# Tuning a nanobody against a Streptomyces tetratricopeptide repeat protein

The target is a tetratricopeptide repeat protein from Streptomyces.

Target sequence: MFNLALLLAEMGRGEEAEGFYRRAVEAGHTGAMVNLGNLLAEMGRGEEAEGFYRRAVEAGHTSAMFNLGNLLAEMGRGEEAEGFYRRAVEAGHTGAMLNLGNLRQRTGRGEEAEGFYRRAVEAGHTDAMFHLALLLA

Starting nanobody, numbered sequentially along the chain: QVQLVESGGGLVQSGDSLRLSCTASGRTISDYDVGWYRQAPGKRRELVADIFPGGSTIYADSVKGRFTISRDNTKDTVYLQMNSLKPEDTAVYYCNAWSWRGGKGYWGKGTQVTVSS

Here is the predicted structure of the unmutated complex.
């Protein structure tokens, strides 16, 4: 079920893939929650995607923390997104540091934004240098 | 690569209106979080208004009820309608487009708004 859903999704057959992802989740394949969340988000079904991402995080799939953060931020729920971005960084997903910097910059917390941008540079995210320079100017 | 171009700034009098435009080229920005920021001389750049991919908006307290952000994804353009302008609104206004999924953002070069008393 899960491998067929992956293939169908890669082929652009999203509605068929959804059916098999849902069956895989029901059969106890908790990793399918992440893939189902991704598919639902791509289809514009953000509230459903959120539900599956949250379940994936609870099931120990830390890769869902960054994706959930992105979904929440896109919905304007920045404070919730920040919590999941911080957890993603702790789990080794350093790409979330740029998004944390942006969240702080948007709320006028420039010193905290600077801290996250500097950490992103240290982690190899050189795009952060541009944002850091703008903040300090 | 995304290029953002702001337009619509100028010199106006207190009480006047202006409409700023931010147009993207190089790629579509329909799934980007787009915001207007402003920076007055000697001050930090601050968020004025933001519009999310889903269409929800936020505003700084200082502009609520006077400014309206909107987007036209068919033109890759975000607008800031600024009504009842005050001298305190004098600043360079910058457009920012942020991709949460990509973890990156783009800035325009800014457009000057000057409000005389």
């Amino acid at each position: 079920m899960f491998n067929l859903a992956l293939l169908l999704a890669e082929m652009g057959r999203g509605e068929e893939a959804e059916g098999f992802y849902r069956r895989a989740v029901e059969a106890g394949h908790t990793g399918a929650m992440v893939n189902l969340g991704n598919l639902l988000a791509e289809m514009g079904r953000g509230e459903e995607a959120e539900g599956f991402y949250r379940r994936a995080v609870e099931a120990g799939h830390t890769s869902a923390m960054f994706n959930l953060g992105n979904l929440l931020a896109e919905m304007g729920r920045g404070e919730e997104a920040e919590g999941f971005y911080r957890r993603a960084v702790e789990a080794g997903h350093t790409g979330a540091m740029l998004n944390l910097g942006n969240l702080r910059q948007r709320t006028g917390r420039g010193e905290e934004a600077e801290g996250f941008y500097r950490r992103a540079v240290e982690a190899g995210h050189t795009d952060a240098m541009f944002h850091l320079a703008l903040l300090l100017a | 690569q995304v290029q953002l171009v702001e337009s619509g700034g100028g010199l106006v009098q207190s009480g006047d209106s202006l409409r700023l435009s931010c147009t993207a080229s190089g790629r579509t920005i329909s799934d980007y979080d787009v915001g207007w920021y402003r920076q007055a001389p000697g001050k930090r750049r601050e968020l004025v208004a933001d519009i999310f991919p889903g269409g929800s908006t936020i505003y700084a307290d200082s502009v609520k009820g006077r400014f309206t952000i909107s987007r036209d994804n068919t033109k890759d353009t975000v607008y800031l309608q600024m009504n009842s302008l005050k001298p305190e609104d004098t600043a360079v206004y910058y457009c920012n487009a942020w991709s949460w999924r990509g973890g990156k953002g783009y800035w325009g070069k800014g457009t000057q708004v000057t409000v005389s008393s």

Every structure and every verdict on binding here is computed, not measured.

## 1. F52D

The F52D mutant is predicted to bind less avidly than the starting design, our first template. Binder Phe52, in CDR2, rests against the target's loop residue Gly76, while the aspartate version cannot be placed reliably. A small charged group is probably a poor substitute for a ring lying against backbone.

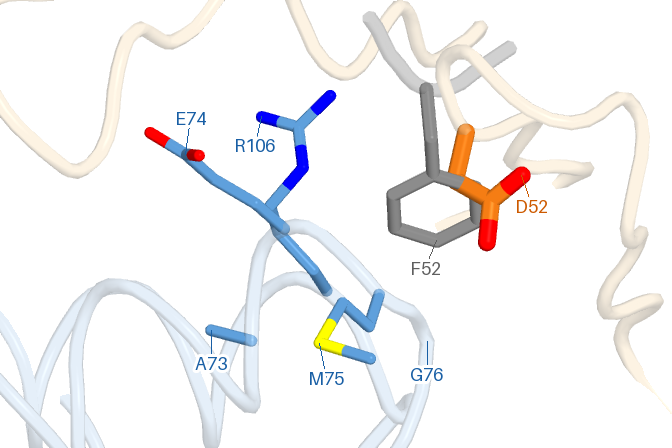
F52D near target Ala73, Glu74, Met75, Gly76 and Arg106, with the old side chain gray, the new one orange and target residues blue. The close-ups each come from a single predicted structure, whose polar contacts are dashed; the text counts only contacts that most of the models share.

## 2. P53T

With P53T, predicted binding drops sharply. Binder Pro53 leans on target Glu74, and threonine leaves the binding mode uncertain. Proline restricts the backbone, so it may also hold CDR2 in shape.

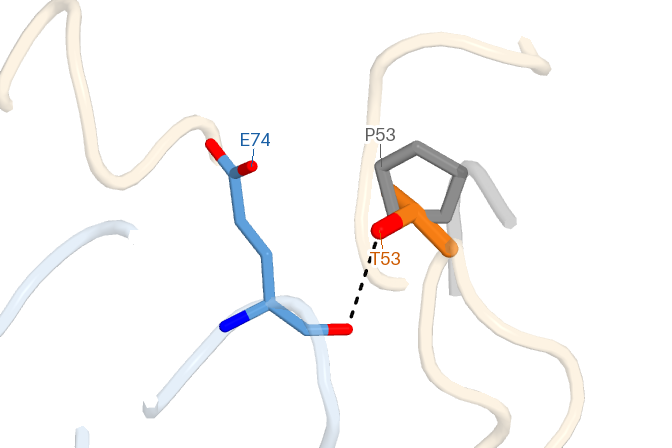
P53T beside target Glu74.

## 3. W100Y and G105D

Relative to the template, W100Y with G105D greatly weakens the modelled association. In CDR3, Trp100 spreads across target Asn70, Ala73, Glu74, Tyr85, Asn99, Asn102, Leu103 and Arg106, while Gly105 grazes target His131. The mutant has no dependable structure, and neither swap can be blamed separately.

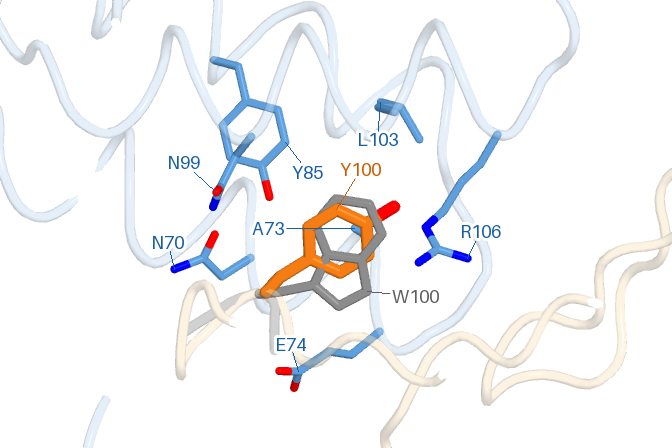
W100Y among target residues including Asn70, Tyr85, Asn99 and Leu103.

## 4. D33I and W100R

D33I plus W100R is expected to yield a much looser binder. Asp33, in CDR1, forms a salt bridge with target Arg106, which isoleucine cannot do. The second swap puts a positive charge where binder Trp100 meets that same arginine. Both could hurt, though the mutant's placement is unresolved.

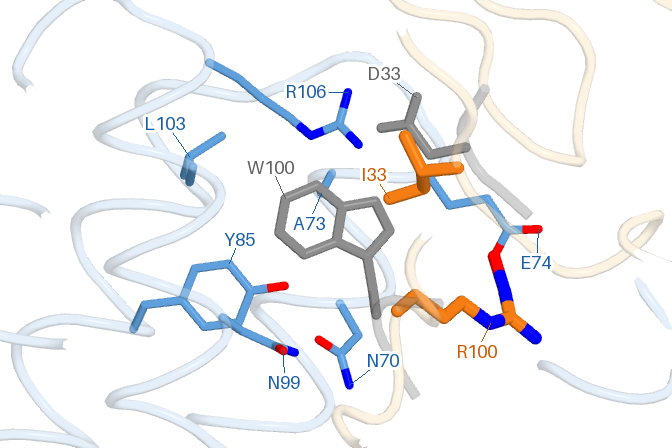
W100R and D33I with target residues including Glu74, Leu103 and Arg106.

## 5. W100R and G103F

The W100R/G103F mutant's affinity is estimated to be lower than the template's. It gives up the ring of Trp100 and adds bulk at CDR3 Gly103, which only brushes target Leu98 and Asn99. Without a trustworthy model, lost packing and new crowding are both plausible.

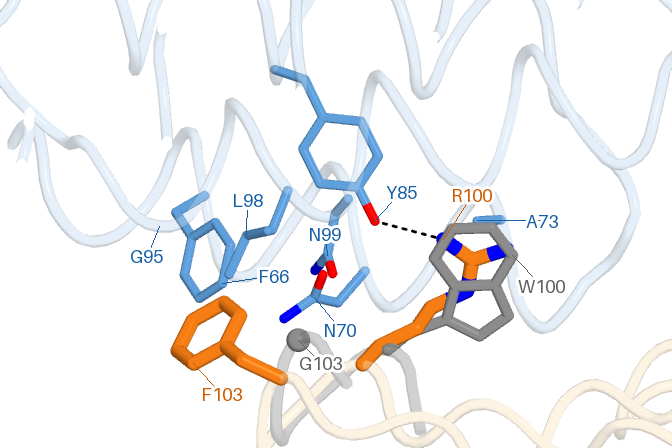
W100R and G103F near target residues including Phe66, Gly95, Leu98 and Asn99.

## 6. N96W and G105Q

N96W with G105Q is predicted to be strongly unfavorable for binding. In the template's CDR3, Asn96 just reaches target Asn102, and Gly105 just reaches target His131. No clear binding mode survives, which suggests that light contact need not mean spare room.

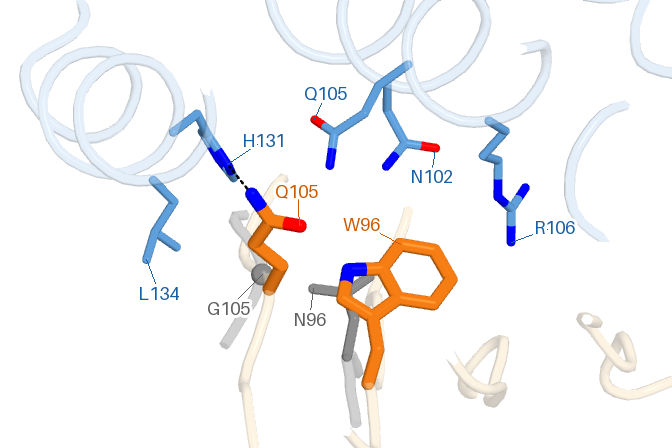
G105Q and N96W with target Asn102, Gln105, Arg106, His131 and Leu134.

## 7. G54F and W100F

The G54F/W100F mutant is expected to bind more avidly than the template. In CDR2, Gly54 hardly meets target Glu74, but Phe54 nestles against target Gly44, Gly46, Leu71, Glu74 and Met75, with a backbone-to-backbone hydrogen bond to Glu74. Binder Ser56 also gains a hydrogen bond to the backbone of target Met75.

Binder Phe100 covers less than tryptophan, yet keeps target Asn70, Ala73, Asn99 and Leu103, plus the backbone hydrogen bond to Asn99. The new CDR2 packing may offset the smaller ring, but the effects are not separated. This mutant becomes the template.

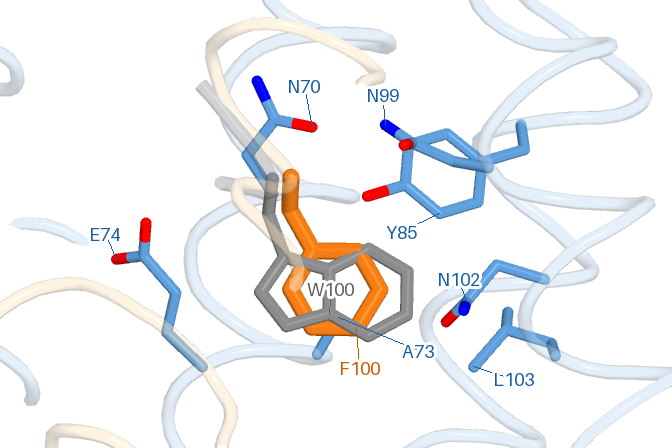
W100F among target residues including Asn70, Ala73, Asn99 and Leu103.

## 8. D33Y and G103I

With D33Y and G103I, computed binding falls steeply. Tyrosine removes the charge that pairs with target Arg106, and isoleucine puts a branched side chain at a CDR3 glycine near target Leu98. Either could explain why no reliable complex emerges.

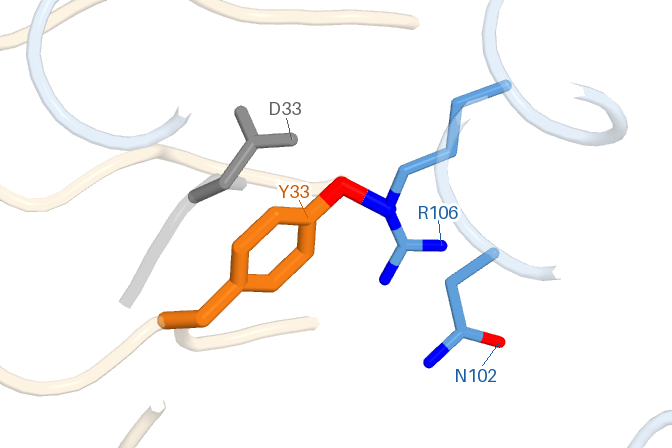
D33Y beside target Asn102 and Arg106.

## 9. F100L and G105T

Compared with the template, F100L with G105T severely weakens the predicted association. Leucine lacks the flat face that binder Phe100 presents to the target's helices, and threonine may restrict CDR3 near target His131. Both ideas are tentative, since the mutant cannot be positioned with confidence.

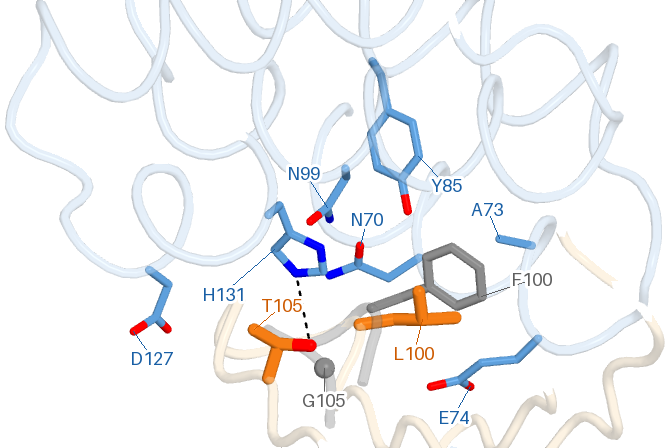
F100L and G105T with target residues including Asn70, Asn99, Asp127 and His131.

## 10. S56K and G103A

S56K plus G103A yields a binder predicted to be tighter. Binder Lys56 trades serine's hydrogen bond to the backbone of target Met75 for one to the backbone of Gly76, and also lies against that glycine. Binder Ala103 turns a glancing touch into packing with target Leu98. Longer reach and an added methyl may both help, and both swaps join the template.

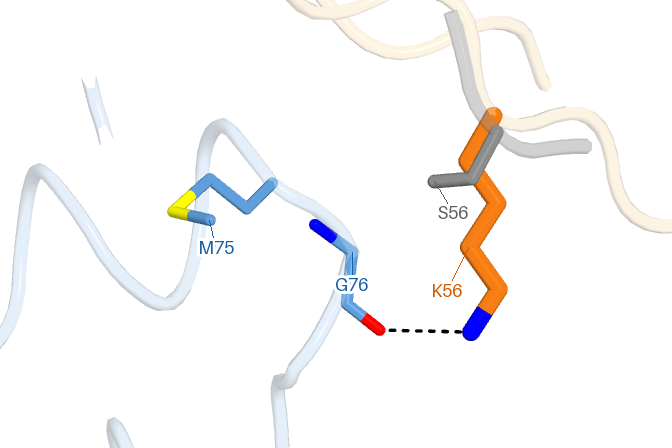
S56K beside target Met75 and Gly76.

## 11. F54M and A103G

The estimated affinity of F54M/A103G is far below the template's. Binder Met54 retains target Glu74 and Met75, including the backbone hydrogen bond, but loses Gly44, Gly46 and Leu71. Binder Gly103 again only skims target Leu98. Binder Asp33 gains packing against target Arg106, apparently too little to compensate.

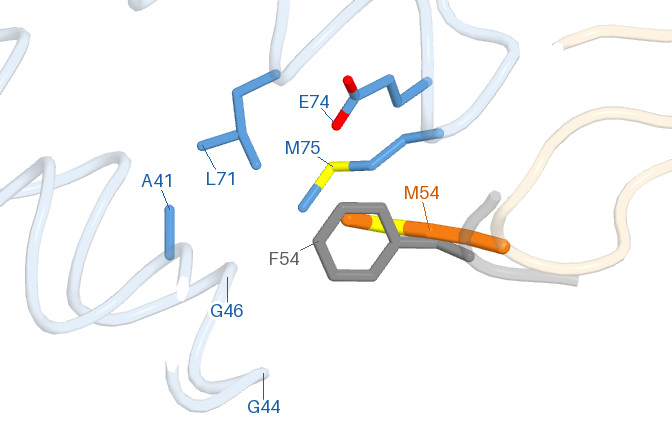
F54M with target Ala41, Gly44, Gly46, Leu71, Glu74 and Met75.

## 12. F54I and W98Q

F54I with W98Q is computed to be very unfavorable for binding. Besides the Phe54 ring, the binder loses CDR3 Trp98, which sits against target Leu98, Asn102 and His131 and hydrogen-bonds to Asn99. Removing two broad aromatic surfaces plausibly explains the lack of a convincing complex.

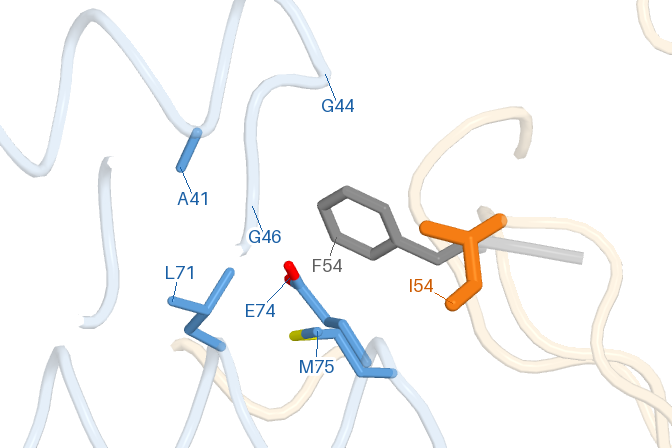
F54I, laid onto the template's pose, near target residues including Gly44, Gly46, Leu71 and Met75.

## 13. F100Y

The F100Y mutant is predicted to bind more avidly than the template. Tyr100 keeps phenylalanine's contacts and adds a hydrogen bond to target Asn102, while binder Asp33 gains packing and a backbone hydrogen bond with target Arg106. This lone swap isolates the added hydroxyl, which likely suits a patch mixing hydrocarbon with asparagine amides. Tyr100 enters the template, and suspicion in mutant 3 shifts toward G105D, although that background differs.

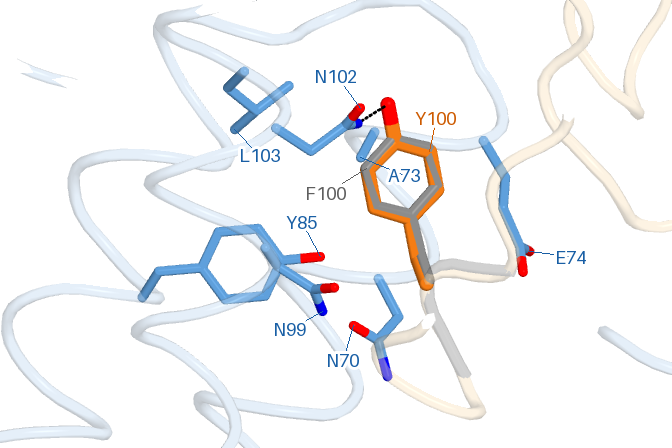
F100Y among target residues including Asn70, Asn99, Asn102 and Leu103.

## 14. D31L and S99I

With D31L and S99I, modelled binding goes down. CDR1 Asp31 and CDR3 Ser99 lightly touch target Glu74 and Asn99, respectively, and neither hydrophobic replacement makes a lasting contact. Such marginal changes do not really explain the loss.

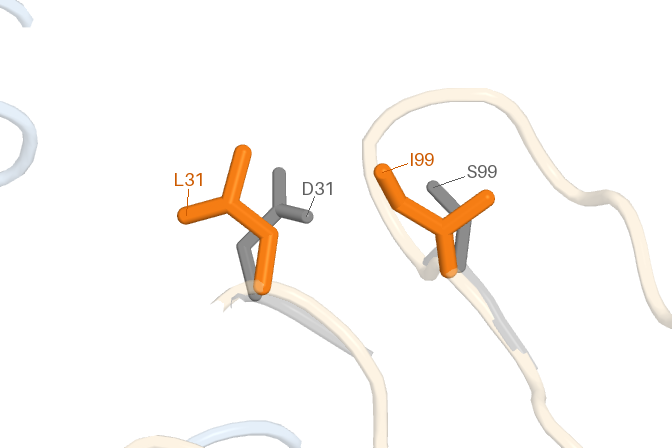
D31L and S99I, with no target residue close enough to draw.

## 15. R101S and G105H

Against the template, R101S with G105H greatly weakens the computed association. CDR3 Arg101 lies along target Glu74 and forms a salt bridge with it, and serine has neither the reach nor the charge. Histidine may also crowd target His131, but the mutant's geometry is too uncertain to tell.

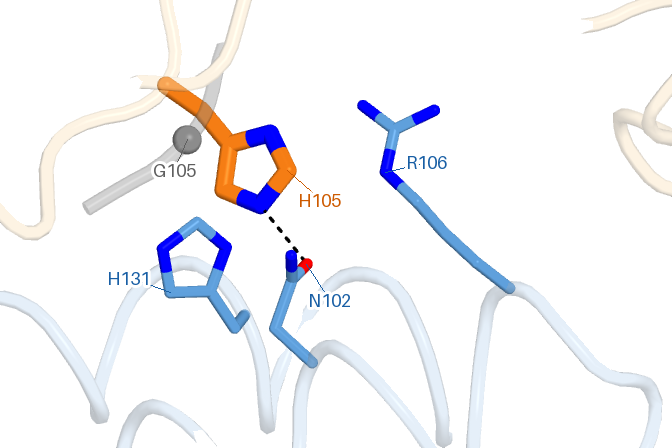
G105H with target Asn102, Arg106 and His131.

## 16. D33E and S99Y

D33E plus S99Y yields a binder predicted to be roughly equivalent to the template. Binder Glu33 preserves the salt bridge, backbone hydrogen bond and packing with target Arg106, suggesting that charge matters more than length here. Binder Tyr99 finds no steady partner, where serine only grazes target Asn99. The template stays unchanged.

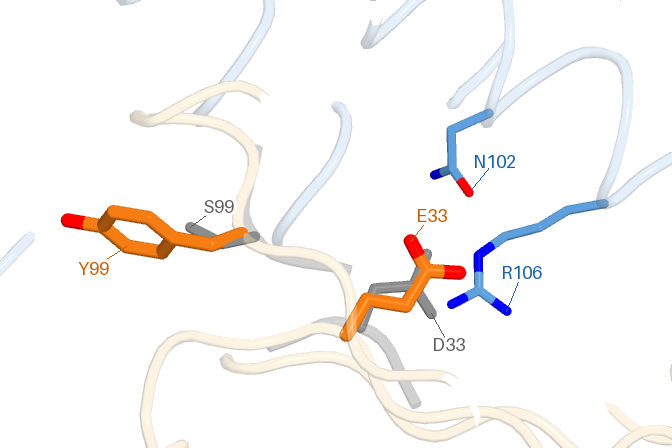
D33E and S99Y with target Asn102 and Arg106.

## 17. D33T and D50L

The D33T/D50L mutant's affinity is estimated to be much lower than the template's. Asp33 and CDR2 Asp50 both form salt bridges with target Arg106. Their replacements are neutral: Thr33 scarcely reaches the arginine, and Leu50 merely rests against it. Lost charge pairing probably outweighs binder Lys104's new packing against target Asp127.

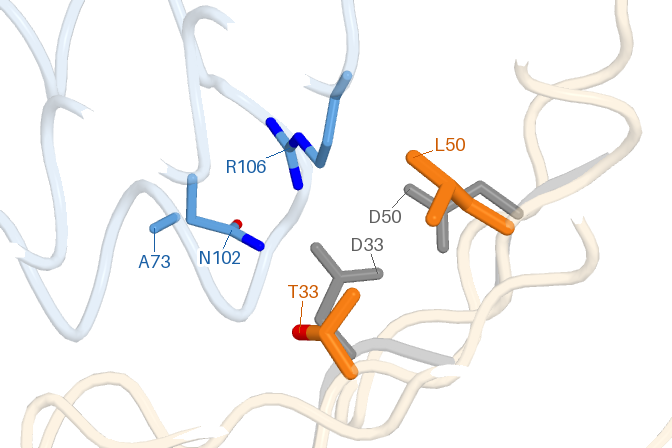
D33T and D50L with target Ala73, Asn102 and Arg106.

## What this target wants from a binder

The best design is mutant 13, carrying G54F, S56K, W100Y and G103A. Its interface is modelled with confidence, and its predicted binding is far better than the starting nanobody's.

Final sequence: QVQLVESGGGLVQSGDSLRLSCTASGRTISDYDVGWYRQAPGKRRELVADIFPFGKTIYADSVKGRFTISRDNTKDTVYLQMNSLKPEDTAVYYCNAWSYRGAKGYWGKGTQVTVSS

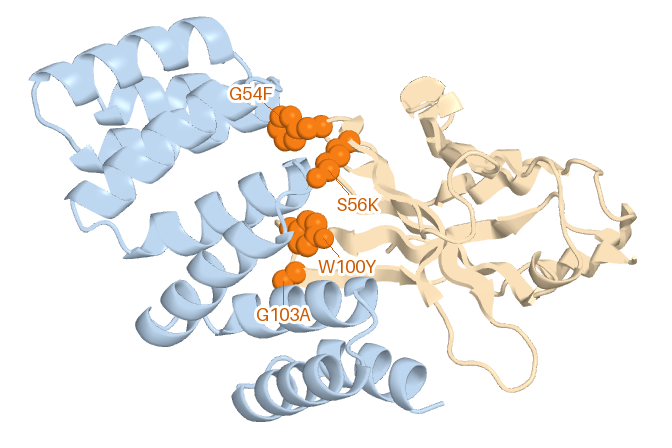
The whole final complex, with the target pale blue, the binder pale orange and side chains that differ from the start as orange spheres.

The predictions favor three aromatic anchors on the binder: Phe54 against the target's Gly44, Gly46, Leu71 and Met75 patch, Trp98 against target Leu98 and His131, and Tyr100 across target Asn70, Ala73, Asn99 and Leu103, with a hydrogen bond to Asn102. Binder Phe52, Pro53 and Lys56 support these along target Glu74 and Gly76, while a small Ala103 fits against target Gly95 and Leu98.

They also favor matched charges. Acids at binder positions 33 and 50 pair with target Arg106, and either aspartate or glutamate appears to serve at 33. In the final model, binder Arg101 and Lys104 form salt bridges with target Glu74 and Asp127, respectively.

The predictions argue against neutralizing those acids or Arg101, replacing the anchors with nonaromatic residues, or putting large side chains at binder positions 96 and 103. Every mutant that replaces binder Gly105 is also predicted to bind far worse. All of these warnings come from paired swaps, so each is less certain for the individual position than for the pair.